The target, a glutathione S-transferase from Betaproteobacteria: MPLKLYYAPGTCSLVPHIALELIGQPFEAQLVKMHKGEHRSPEFLAVNPAGQVPVLQDGDETITQIIAITLYLDALHPQAGLFPQELLARTHAIETLAWLNNTVHTTFNRVFKPEGAVDGEEMQAAVRAKGKQGYAALMERLQDKVVAARAAGNDYLNGASIGVVDAYALTVIRWSQLGGMVPEQQWPQLWDYAERVAAQPAAQRAMERERIRLRAQPLV

The starting design, a 92-residue minibinder: SAETDARIEAVVQRVFRNVLAEPAEDQVRAALDEFDGDPDAMRRLLAALLRRTEAALEEIKESGDDSEATRERREALRELRRQLNHFAHGMV

The two are predicted to dock like this:
Amino acid sequence: MPLKLYYAPGTCSLVPHIALELIGQPFEAQLVKMHKGEHRSPEFLAVNPAGQVPVLQDGDETITQIIAITLYLDALHPQAGLFPQELLARTHAIETLAWLNNTVHTTFNRVFKPEGAVDGEEMQAAVRAKGKQGYAALMERLQDKVVAARAAGNDYLNGASIGVVDAYALTVIRWSQLGGMVPEQQWPQLWDYAERVAAQPAAQRAMERERIRLRAQPLV
Amino acid sequence: SAETDARIEAVVQRVFRNVLAEPAEDQVRAALDEFDGDPDAMRRLLAALLRRTEAALEEIKESGDDSEATRERREALRELRRQLNHFAHGMV
């Protein structure tokens, strides 16, 4: 049975989606139409009671959480280069991945989902405003990481070639636009990096299937 | 495209025309369904609806009008905003 990924366009499920394209073996991509409520359907809740994407299925095994999914895929397909092989390079790639997942993604939720933190419109506006400031600072830190990688001779945060950490970086850079930021103007070296990652064939295949592009319109 | 932009504007006008007549959740879901398969257009629609809803709420606030009709409209717009944020939440 091929691996099966449940995804929704432009969500964090893009990360394992690109990872599967980097592996290059057949997999099943199951679109979950969030606007139709499919993530809350009995059929999907039987797959993931949390009602969230991404979900990876491998036969009878169901795996959630991006870090777990991508480490599983790396162990299954070690030659795909999803993470560096050298110990310290691999450790720092995972360190950056954890920062993207635990700090950057969480901060974006303040911008996009302030109702998860506070009740009331005035408080939600304050959380959103603070979240935007925090997210901009995180994009500057991400640019610093990209600049440092280029100074060390690497076009990607994963090293010489694209990996999982780059897929997540692409995702969060794209999200900055949804929050009303203009990364091409504010962080031009980061944007150049995002364009390089998005131009990779695996990223192109995933984004084409999701019917999304690197350039996105503001949502807030 | 200019064709998609015109479709988005038409849907935005319809939603606001019906803001008192129809449940906000149903209206937003139906509006998004018109662009099924085009997630960029769906996001642009949500953004346009949110901007216009905020502008309408700000206009009511600045007017100081506390009539029953204005209060009813304000509550419908607040519910529309709540639903728009809910659907936007699910698309990220």
């Amino acid at each position: 049975m091929p691996l099966k990924l449940y995804y929704a366009p432009g969500t964090c499920s893009l990360v394992p989606h690109i990872a599967l394209e980097l592996i290059g073996q057949p997999f099943e991509a199951q679109l979950v139409k969030m606007h139709k409520g499919e993530h809350r359907s009995p059929e999907f809740l039987a797959v993931n009671p949390a009602g969230q994407v991404p979900v990876l299925q491998d036969g009878d095994e169901t795996i959630t959480q991006i870090i777990a999914i991508t480490l599983y895929l790396d162990a299954l397909h070690p030659q795909a280069g999803l993470f560096p092989q050298e110990l310290l390079a691999r450790t720092h790639a995972i360190e950056t991945l954890a920062w993207l997942n635990n700090t950057v993604h969480t901060t974006f939720n303040r911008v996009f989902k302030p109702e998860g933190a506070v009740d009331g419109e005035e408080m939600q506006a304050a959380v959103r405003a603070k979240g935007k400031q925090g997210y901009a600072a995180l994009m500057e830190r991400l640019q610093d990481k990209v600049v440092a990688a280029r100074a060390a001779g690497n076009d990607y945060l994963n090293g010489a070639s694209i990996g999982v950490v780059d897929a997540y970086a692409l995702t969060v850079i794209r999200w900055s636009q949804l929050g009303g930021m203009v990364p091409e103007q504010q962080w031009p070296q980061l944007w150049d990096y995002a364009e390089r990652v998005a131009a990779q064939p695996a990223a192109q295949r995933a984004m084409e299937r999701e019917r999304i592009r690197l350039r996105a319109q503001p949502l807030v | 495209s200019a064709e998609t932009d015109a479709r988005i504007e038409a849907v935005v006008q319809r939603v606001f025309r019906n803001v008192l007549a129809e449940p906000a959740e149903d209206q937003v879901r139906a509006a998004l369904d018109e662009f099924d398969g085009d997630p960029d257009a769906m996001r642009r629609l949500l953004a346009a609806l949110l901007r216009r809803t905020e502008a309408a709420l700000e206009e009511i606030k600045e007017s100081g009008d506390d009539s029953e009709a204005t209060r009813e409209r304000r509550e419908a717009l607040r519910e529309l905003r709540r639903q728009l944020n809910h659907f936007a939440h699910g698309m990220v």

On one side of the site, target Lys33, His35 and Lys36 meet the binder's helix 2 and the following loop. Target Phe108, Phe112, Trp175 and Leu178 form a hydrophobic patch around the binder's last residue, while a target loop carrying Gln217 and Leu219 lies against helices 3 and 4.

All structures and binding outcomes here are computed; none is measured. Each round makes replacements in the best binder so far, called the reference.

## Round 1: position 91

Methionine 91 to phenylalanine would impair recognition of the target. True?

Not true; recognition is predicted to improve, and this variant becomes the reference. Methionine, on helix 4, grazes target Pro9 and Thr11. The ring also brushes target Gly10, Leu178 and Leu219, so it may fill the space better, although every contact is light.

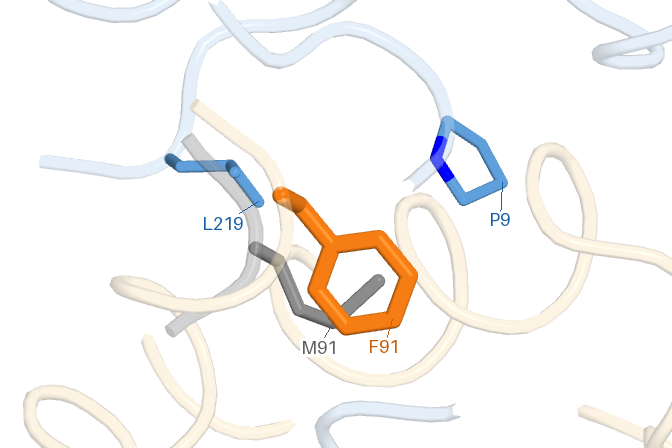
Methionine 91 to phenylalanine, with the old side chain gray, the new one orange, and target Pro9 and Leu219 blue. Dashes in these pictures mark polar contacts in a single prediction; the text follows the consensus of the predictions, so the two can differ.

## Round 2: positions 4, 39, 89 and 92

Is binding stronger or weaker with threonine 4 to aspartate, proline 39 to serine, histidine 89 to glutamine and valine 92 to leucine?

Neither; predicted binding is about equal, and the reference stays. Leu92 keeps the hydrophobic patch and reaches target Gly10 and Thr11, while Ser39 hydrogen-bonds to the backbone of target Glu210 and Arg211. Gln89 loses a hydrogen bond to the backbone of target Phe112, and position 4 makes no lasting contact. Gains and losses may cancel.

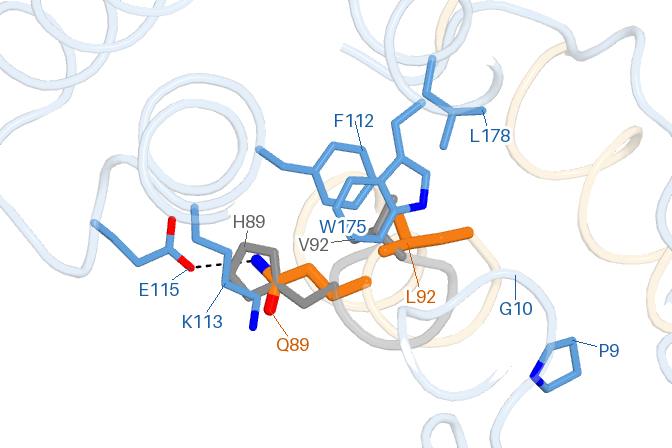
Valine 92 to leucine and histidine 89 to glutamine, with target Gly10, Phe112, Glu115 and Trp175.

## Round 3: position 32

Does leucine 32 to serine strengthen or weaken the complex?

It weakens the modelled complex and is dropped. Leucine, on helix 2, rests against target His35. Small, polar serine makes no lasting contact, which suggests that nonpolar packing on this ring matters.

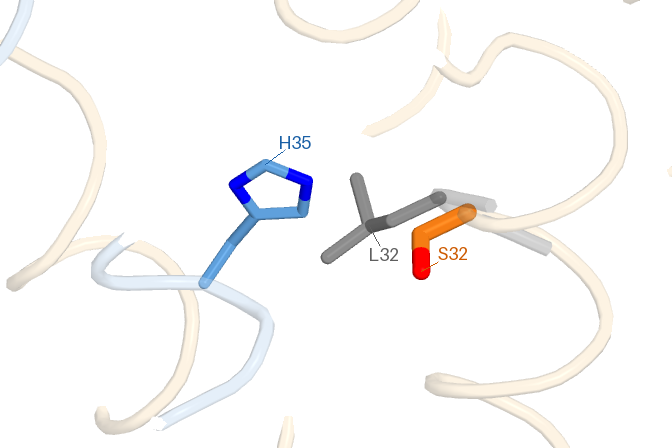
Leucine 32 to serine, with target His35.

## Round 4: position 36

Is the aspartate 36 to leucine variant going to bind worse?

Yes, far worse by prediction, so aspartate stays. This loop residue forms salt bridges with target Lys33 and Lys36 and a hydrogen bond with target His35. Leucine's side chain can make none of these, probably explaining why the variant cannot be reliably placed on the target.

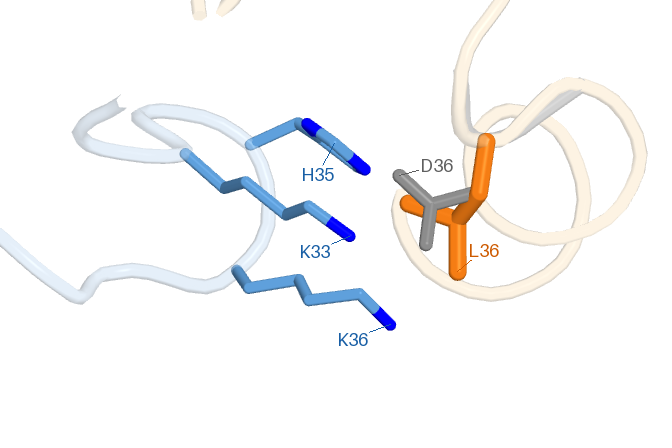
Aspartate 36 to leucine, laid onto the reference pose, with target Lys33, His35 and Lys36.

## Round 5: position 88

Is alanine 88 to tyrosine positive, negative or null for affinity?

Strongly negative for predicted affinity, and alanine is kept. Its methyl group, on helix 4, sits against target Phe112. With tyrosine, no dependable binding arrangement emerges, probably because the ring has no room there.

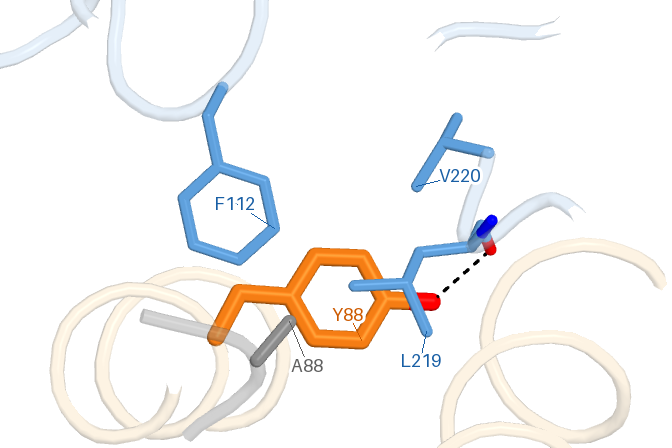
Alanine 88 to tyrosine, with target Phe112, Leu219 and Val220.

## Round 6: positions 29, 36, 78 and 81

Arginine 29 to glutamate, aspartate 36 to glutamine, arginine 78 to asparagine and arginine 81 to asparagine would together impair recognition. True?

True; predicted recognition is greatly impaired, the placement is uncertain, and the reference stands. Arg29 hydrogen-bonds to the backbone of target His35, Asp36 pairs with the target lysines, and Arg78 and Arg81 pair with target Glu121. Removing complementary charges in two regions is a likely cause, but no single replacement can be blamed.

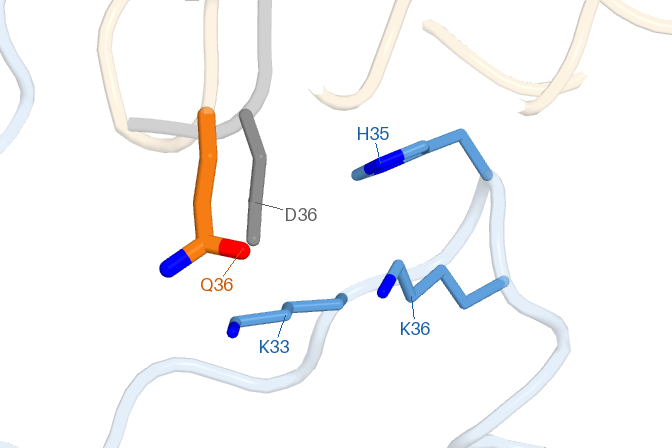
Aspartate 36 to glutamine, with target Lys33, His35 and Lys36.

## Round 7: positions 40, 43, 78 and 92

Which word fits binding after aspartate 40 to leucine, arginine 43 to leucine, arginine 78 to methionine and valine 92 to glutamate: stronger or weaker?

Weaker, by a large predicted margin and with no trustworthy pose, so the set is discarded. Glutamate brings a charge where Val92 meets the hydrophobic patch, and Met78 cannot form the salt bridge with target Glu121. Either could hurt, but their effects cannot be separated from those at 40 and 43.

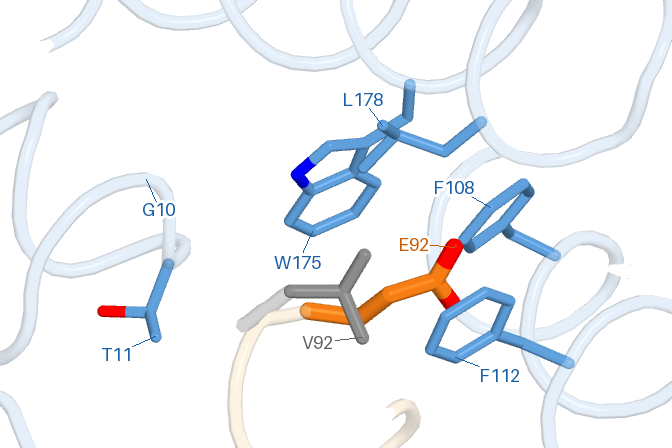
Valine 92 to glutamate, laid onto the reference pose, with target Phe108, Phe112, Trp175 and Leu178.

## Round 8: position 85

Does asparagine 85 to tryptophan strengthen or weaken the complex?

It strengthens the computed complex and is carried forward. Asparagine, on helix 4, only skims target Arg128, whereas tryptophan lies against target Phe112, Arg128 and Val220. The broad indole probably covers surface that the short amide leaves exposed.

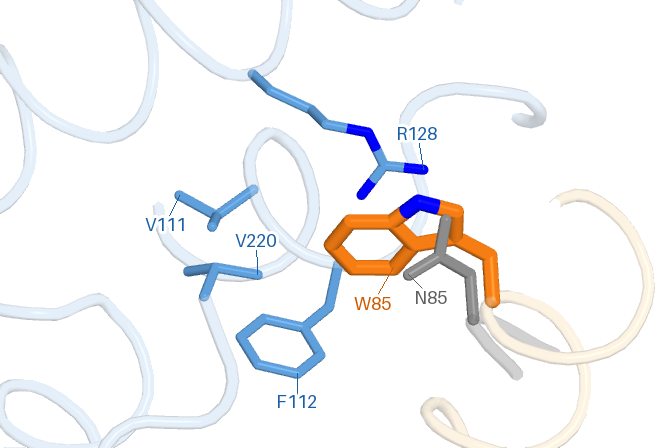
Asparagine 85 to tryptophan, with target Val111, Phe112, Arg128 and Val220.

## Round 9: position 89

Will the histidine 89 to tyrosine variant bind worse?

Yes, it is predicted to, and the reference is unchanged. Histidine touches target Lys113 and hydrogen-bonds to target Glu115 and the Phe112 backbone. Tyrosine leans on target Phe112 and Lys113 but makes neither bond, so it may add bulk without satisfying the polar groups nearby.

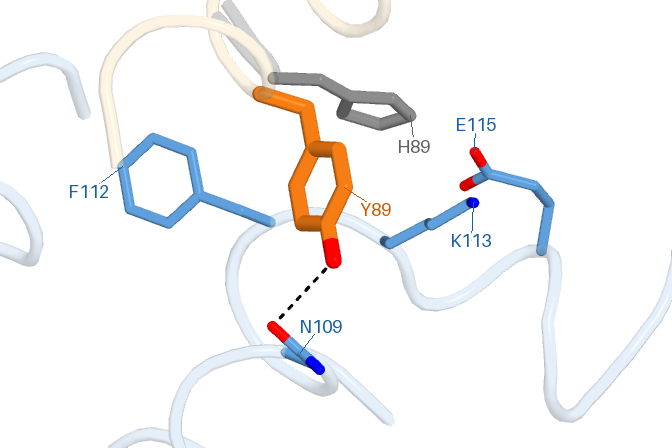
Histidine 89 to tyrosine, with target Phe112, Lys113 and Glu115.

## Round 10: positions 43, 51, 58 and 89

How do arginine 43 to methionine, arginine 51 to lysine, glutamate 58 to glutamine and histidine 89 to alanine rate for affinity: positive, negative or null?

Positive, by prediction, and all four enter the reference. Arg43, on helix 3, lies near the like-charged target Arg174. Methionine removes that charge while still touching target Leu178 and Leu219. Ala89 gives up histidine's hydrogen bonds but stays against target Lys113, and positions 51 and 58 make no persistent contact. Relief of repulsion is plausible, though no variant isolates it.

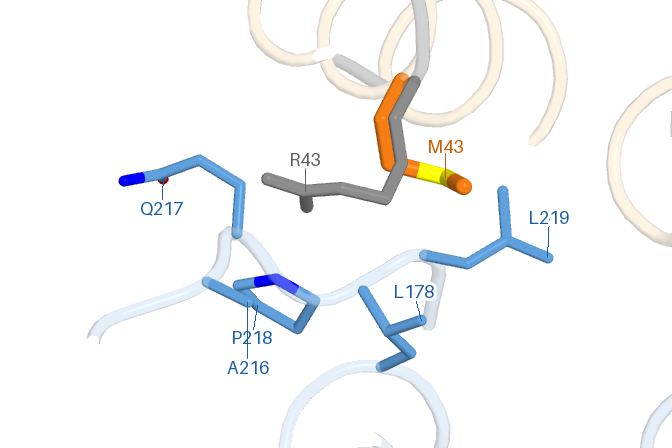
Arginine 43 to methionine, with target Leu178, Gln217 and Leu219.

## Round 11: position 47

Alanine 47 to glutamate would impair recognition. True?

True; modelled recognition is impaired, so alanine remains. Both side chains contact target Leu219 from helix 3, and the contacts alone do not explain the loss. A carboxylate may be poorly suited to that nonpolar neighbour.

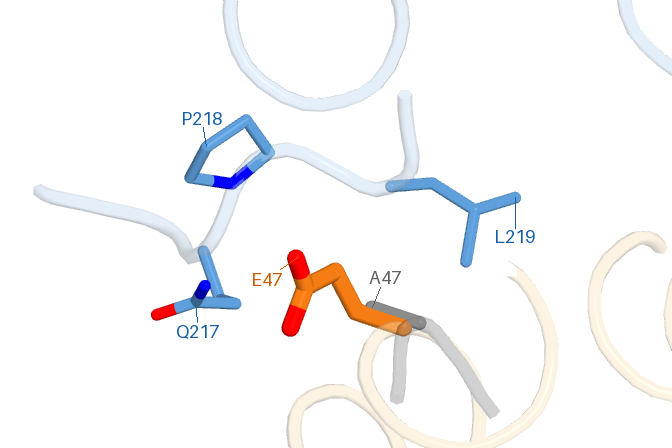
Alanine 47 to glutamate, with target Gln217, Pro218 and Leu219.

## Round 12: position 92

Is binding stronger or weaker with valine 92 to tyrosine?

Neither; it is computed to be about equal, and valine stays. Tyrosine keeps the contacts with target Phe108, Phe112 and Trp175, reaches target Lys113 and hydrogen-bonds to target Asn109. The chain's end apparently has room for a ring, without benefiting from it.

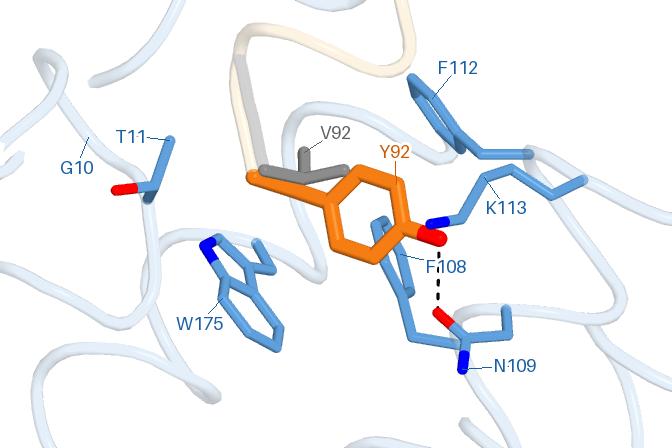
Valine 92 to tyrosine, with target Phe108, Asn109, Phe112, Lys113 and Trp175.

## Round 13: position 42

Does methionine 42 to glutamine strengthen or weaken the complex?

It does neither in the prediction, and the reference holds. Methionine's packing against target His35 fades to a light touch, and binder Asp36 loses its hydrogen bond to that histidine. Neither interaction seems essential.

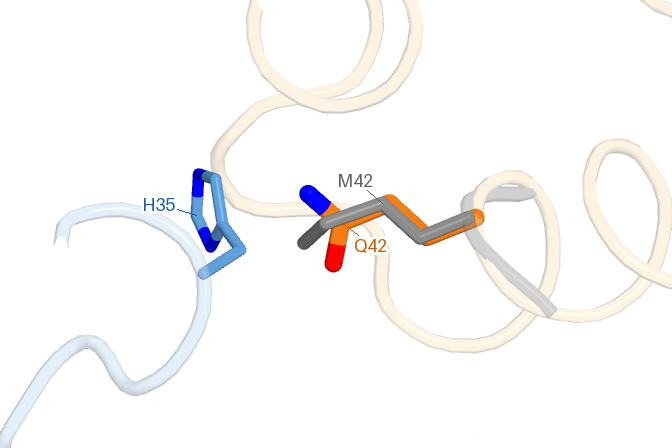
Methionine 42 to glutamine, with target His35.

## Round 14: position 33

Is the aspartate 33 to glycine variant going to bind worse?

No, it is expected to bind about equally, and it is not adopted. The salt bridge with target Lys36 disappears, leaving glycine to graze target His35. Binder Asp36 also pairs with that lysine, which may make Asp33 dispensable.

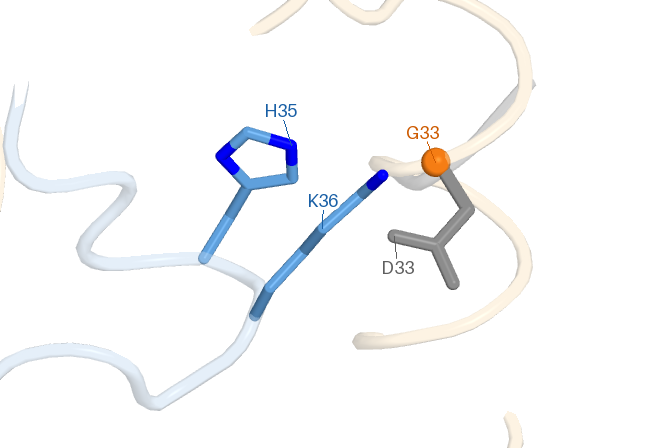
Aspartate 33 to glycine, with target His35 and Lys36.

## Round 15: position 47

Is alanine 47 to tyrosine positive, negative or null for affinity?

Negative, as modelled, so it is set aside. Tyrosine touches target Gln217 and Pro218 as well as Leu219, but binder Leu50, Trp85 and Ala88 all lose contact with that leucine. Taken with glutamate's result, this suggests that a small residue here lets its neighbours close around target Leu219.

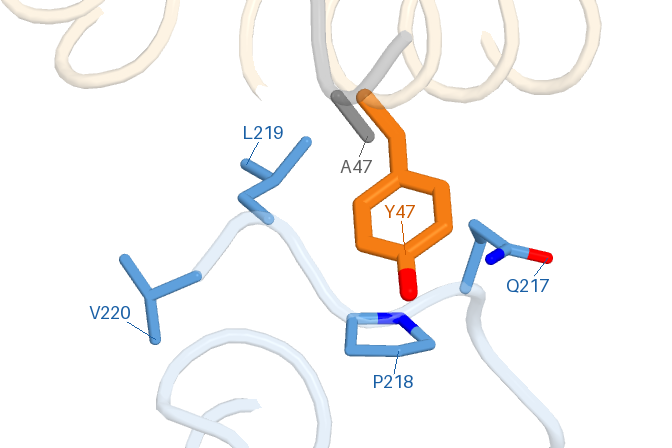
Alanine 47 to tyrosine, with target Gln217, Pro218, Leu219 and Val220.

## Round 16: position 37

Glycine 37 to leucine would impair recognition. True?

Not true; predicted recognition stays steady, and glycine is retained. Both residues hydrogen-bond to target Arg211 through the binder's loop backbone, so the side chain seems to matter little.

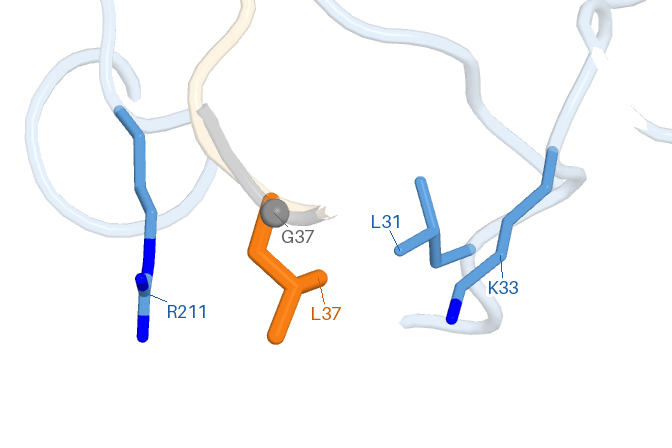
Glycine 37 to leucine, with target Leu31, Lys33 and Arg211.

## Round 17: position 91

Stronger or weaker: which describes binding after phenylalanine 91 to valine?

Weaker, by computation, so phenylalanine stays. The ring brushes target Pro9, Gly10, Thr11, Trp175 and Leu178, of which valine reaches only Pro9. Binder Val92 also loses target Phe108 and Phe112, suggesting that the ring helps seat its neighbour.

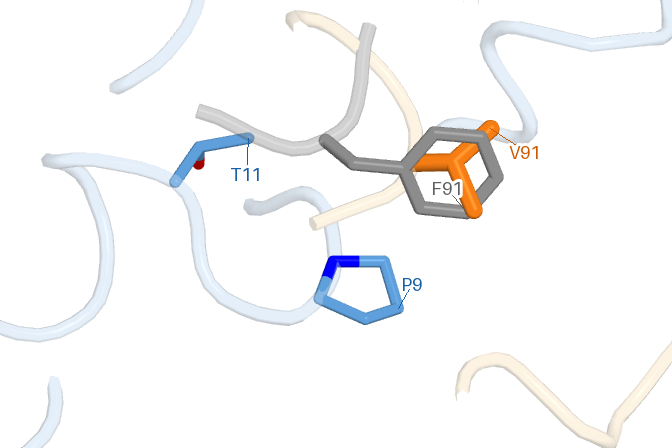
Phenylalanine 91 to valine, with target Pro9 and Thr11.

## Round 18: positions 29, 33, 89 and 92

Will binding be worse with arginine 29 to alanine, aspartate 33 to glutamate, alanine 89 to serine and valine 92 to lysine?

Yes, predicted binding is worse, and none is kept. Ala29 loses the hydrogen bond to the backbone of target His35, while Glu33 and Ser89 preserve the existing contacts. Lys92 hydrogen-bonds to target Asn109 but brings charge to the aromatic patch, and binder Met43 loses target Leu178. Any of these differences could contribute.

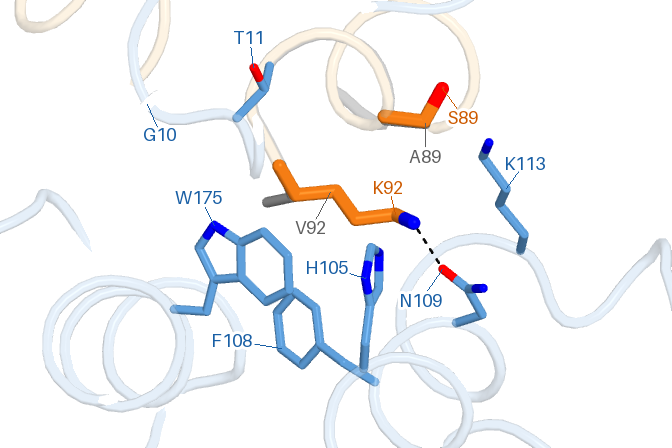
Valine 92 to lysine and alanine 89 to serine, with target Phe108, Asn109, Lys113 and Trp175.

## The resulting design

The best design comes from round 10 and is predicted to bind far better than the start. It carries Met43, Lys51, Gln58, Trp85, Ala89 and Phe91.

Its sequence: SAETDARIEAVVQRVFRNVLAEPAEDQVRAALDEFDGDPDAMMRLLAALLKRTEAALQEIKESGDDSEATRERREALRELRRQLWHFAAGFV

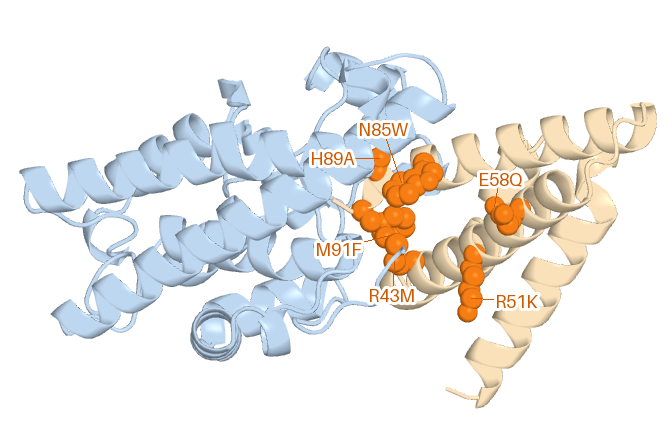
The final complex, with the target pale blue, the binder pale orange, and side chains that differ from the start as orange spheres.

The predictions favor a binder that combines a charged anchor with closely fitted nonpolar packing. The anchor is Asp36, facing target Lys33 and Lys36, with Leu32 covering target His35. Arg78 and Arg81 complement target Glu121, though neither is tested alone.

They favor large aromatics at binder positions 85 and 91, and alanine at 47 and 88, where target Leu219 and Phe112 come close. Methionine at 43 and alanine at 89 are supported only as part of a group. Position 92 accepts uncharged side chains from valine to tyrosine, and positions 33, 37 and 42 tolerate the replacements tried.

They disfavor removing the charge at 36, shrinking 32 or 91, enlarging 47 or 88, and placing tyrosine at 89. A charge at 92 also looks best avoided, although that evidence comes only from combined replacements.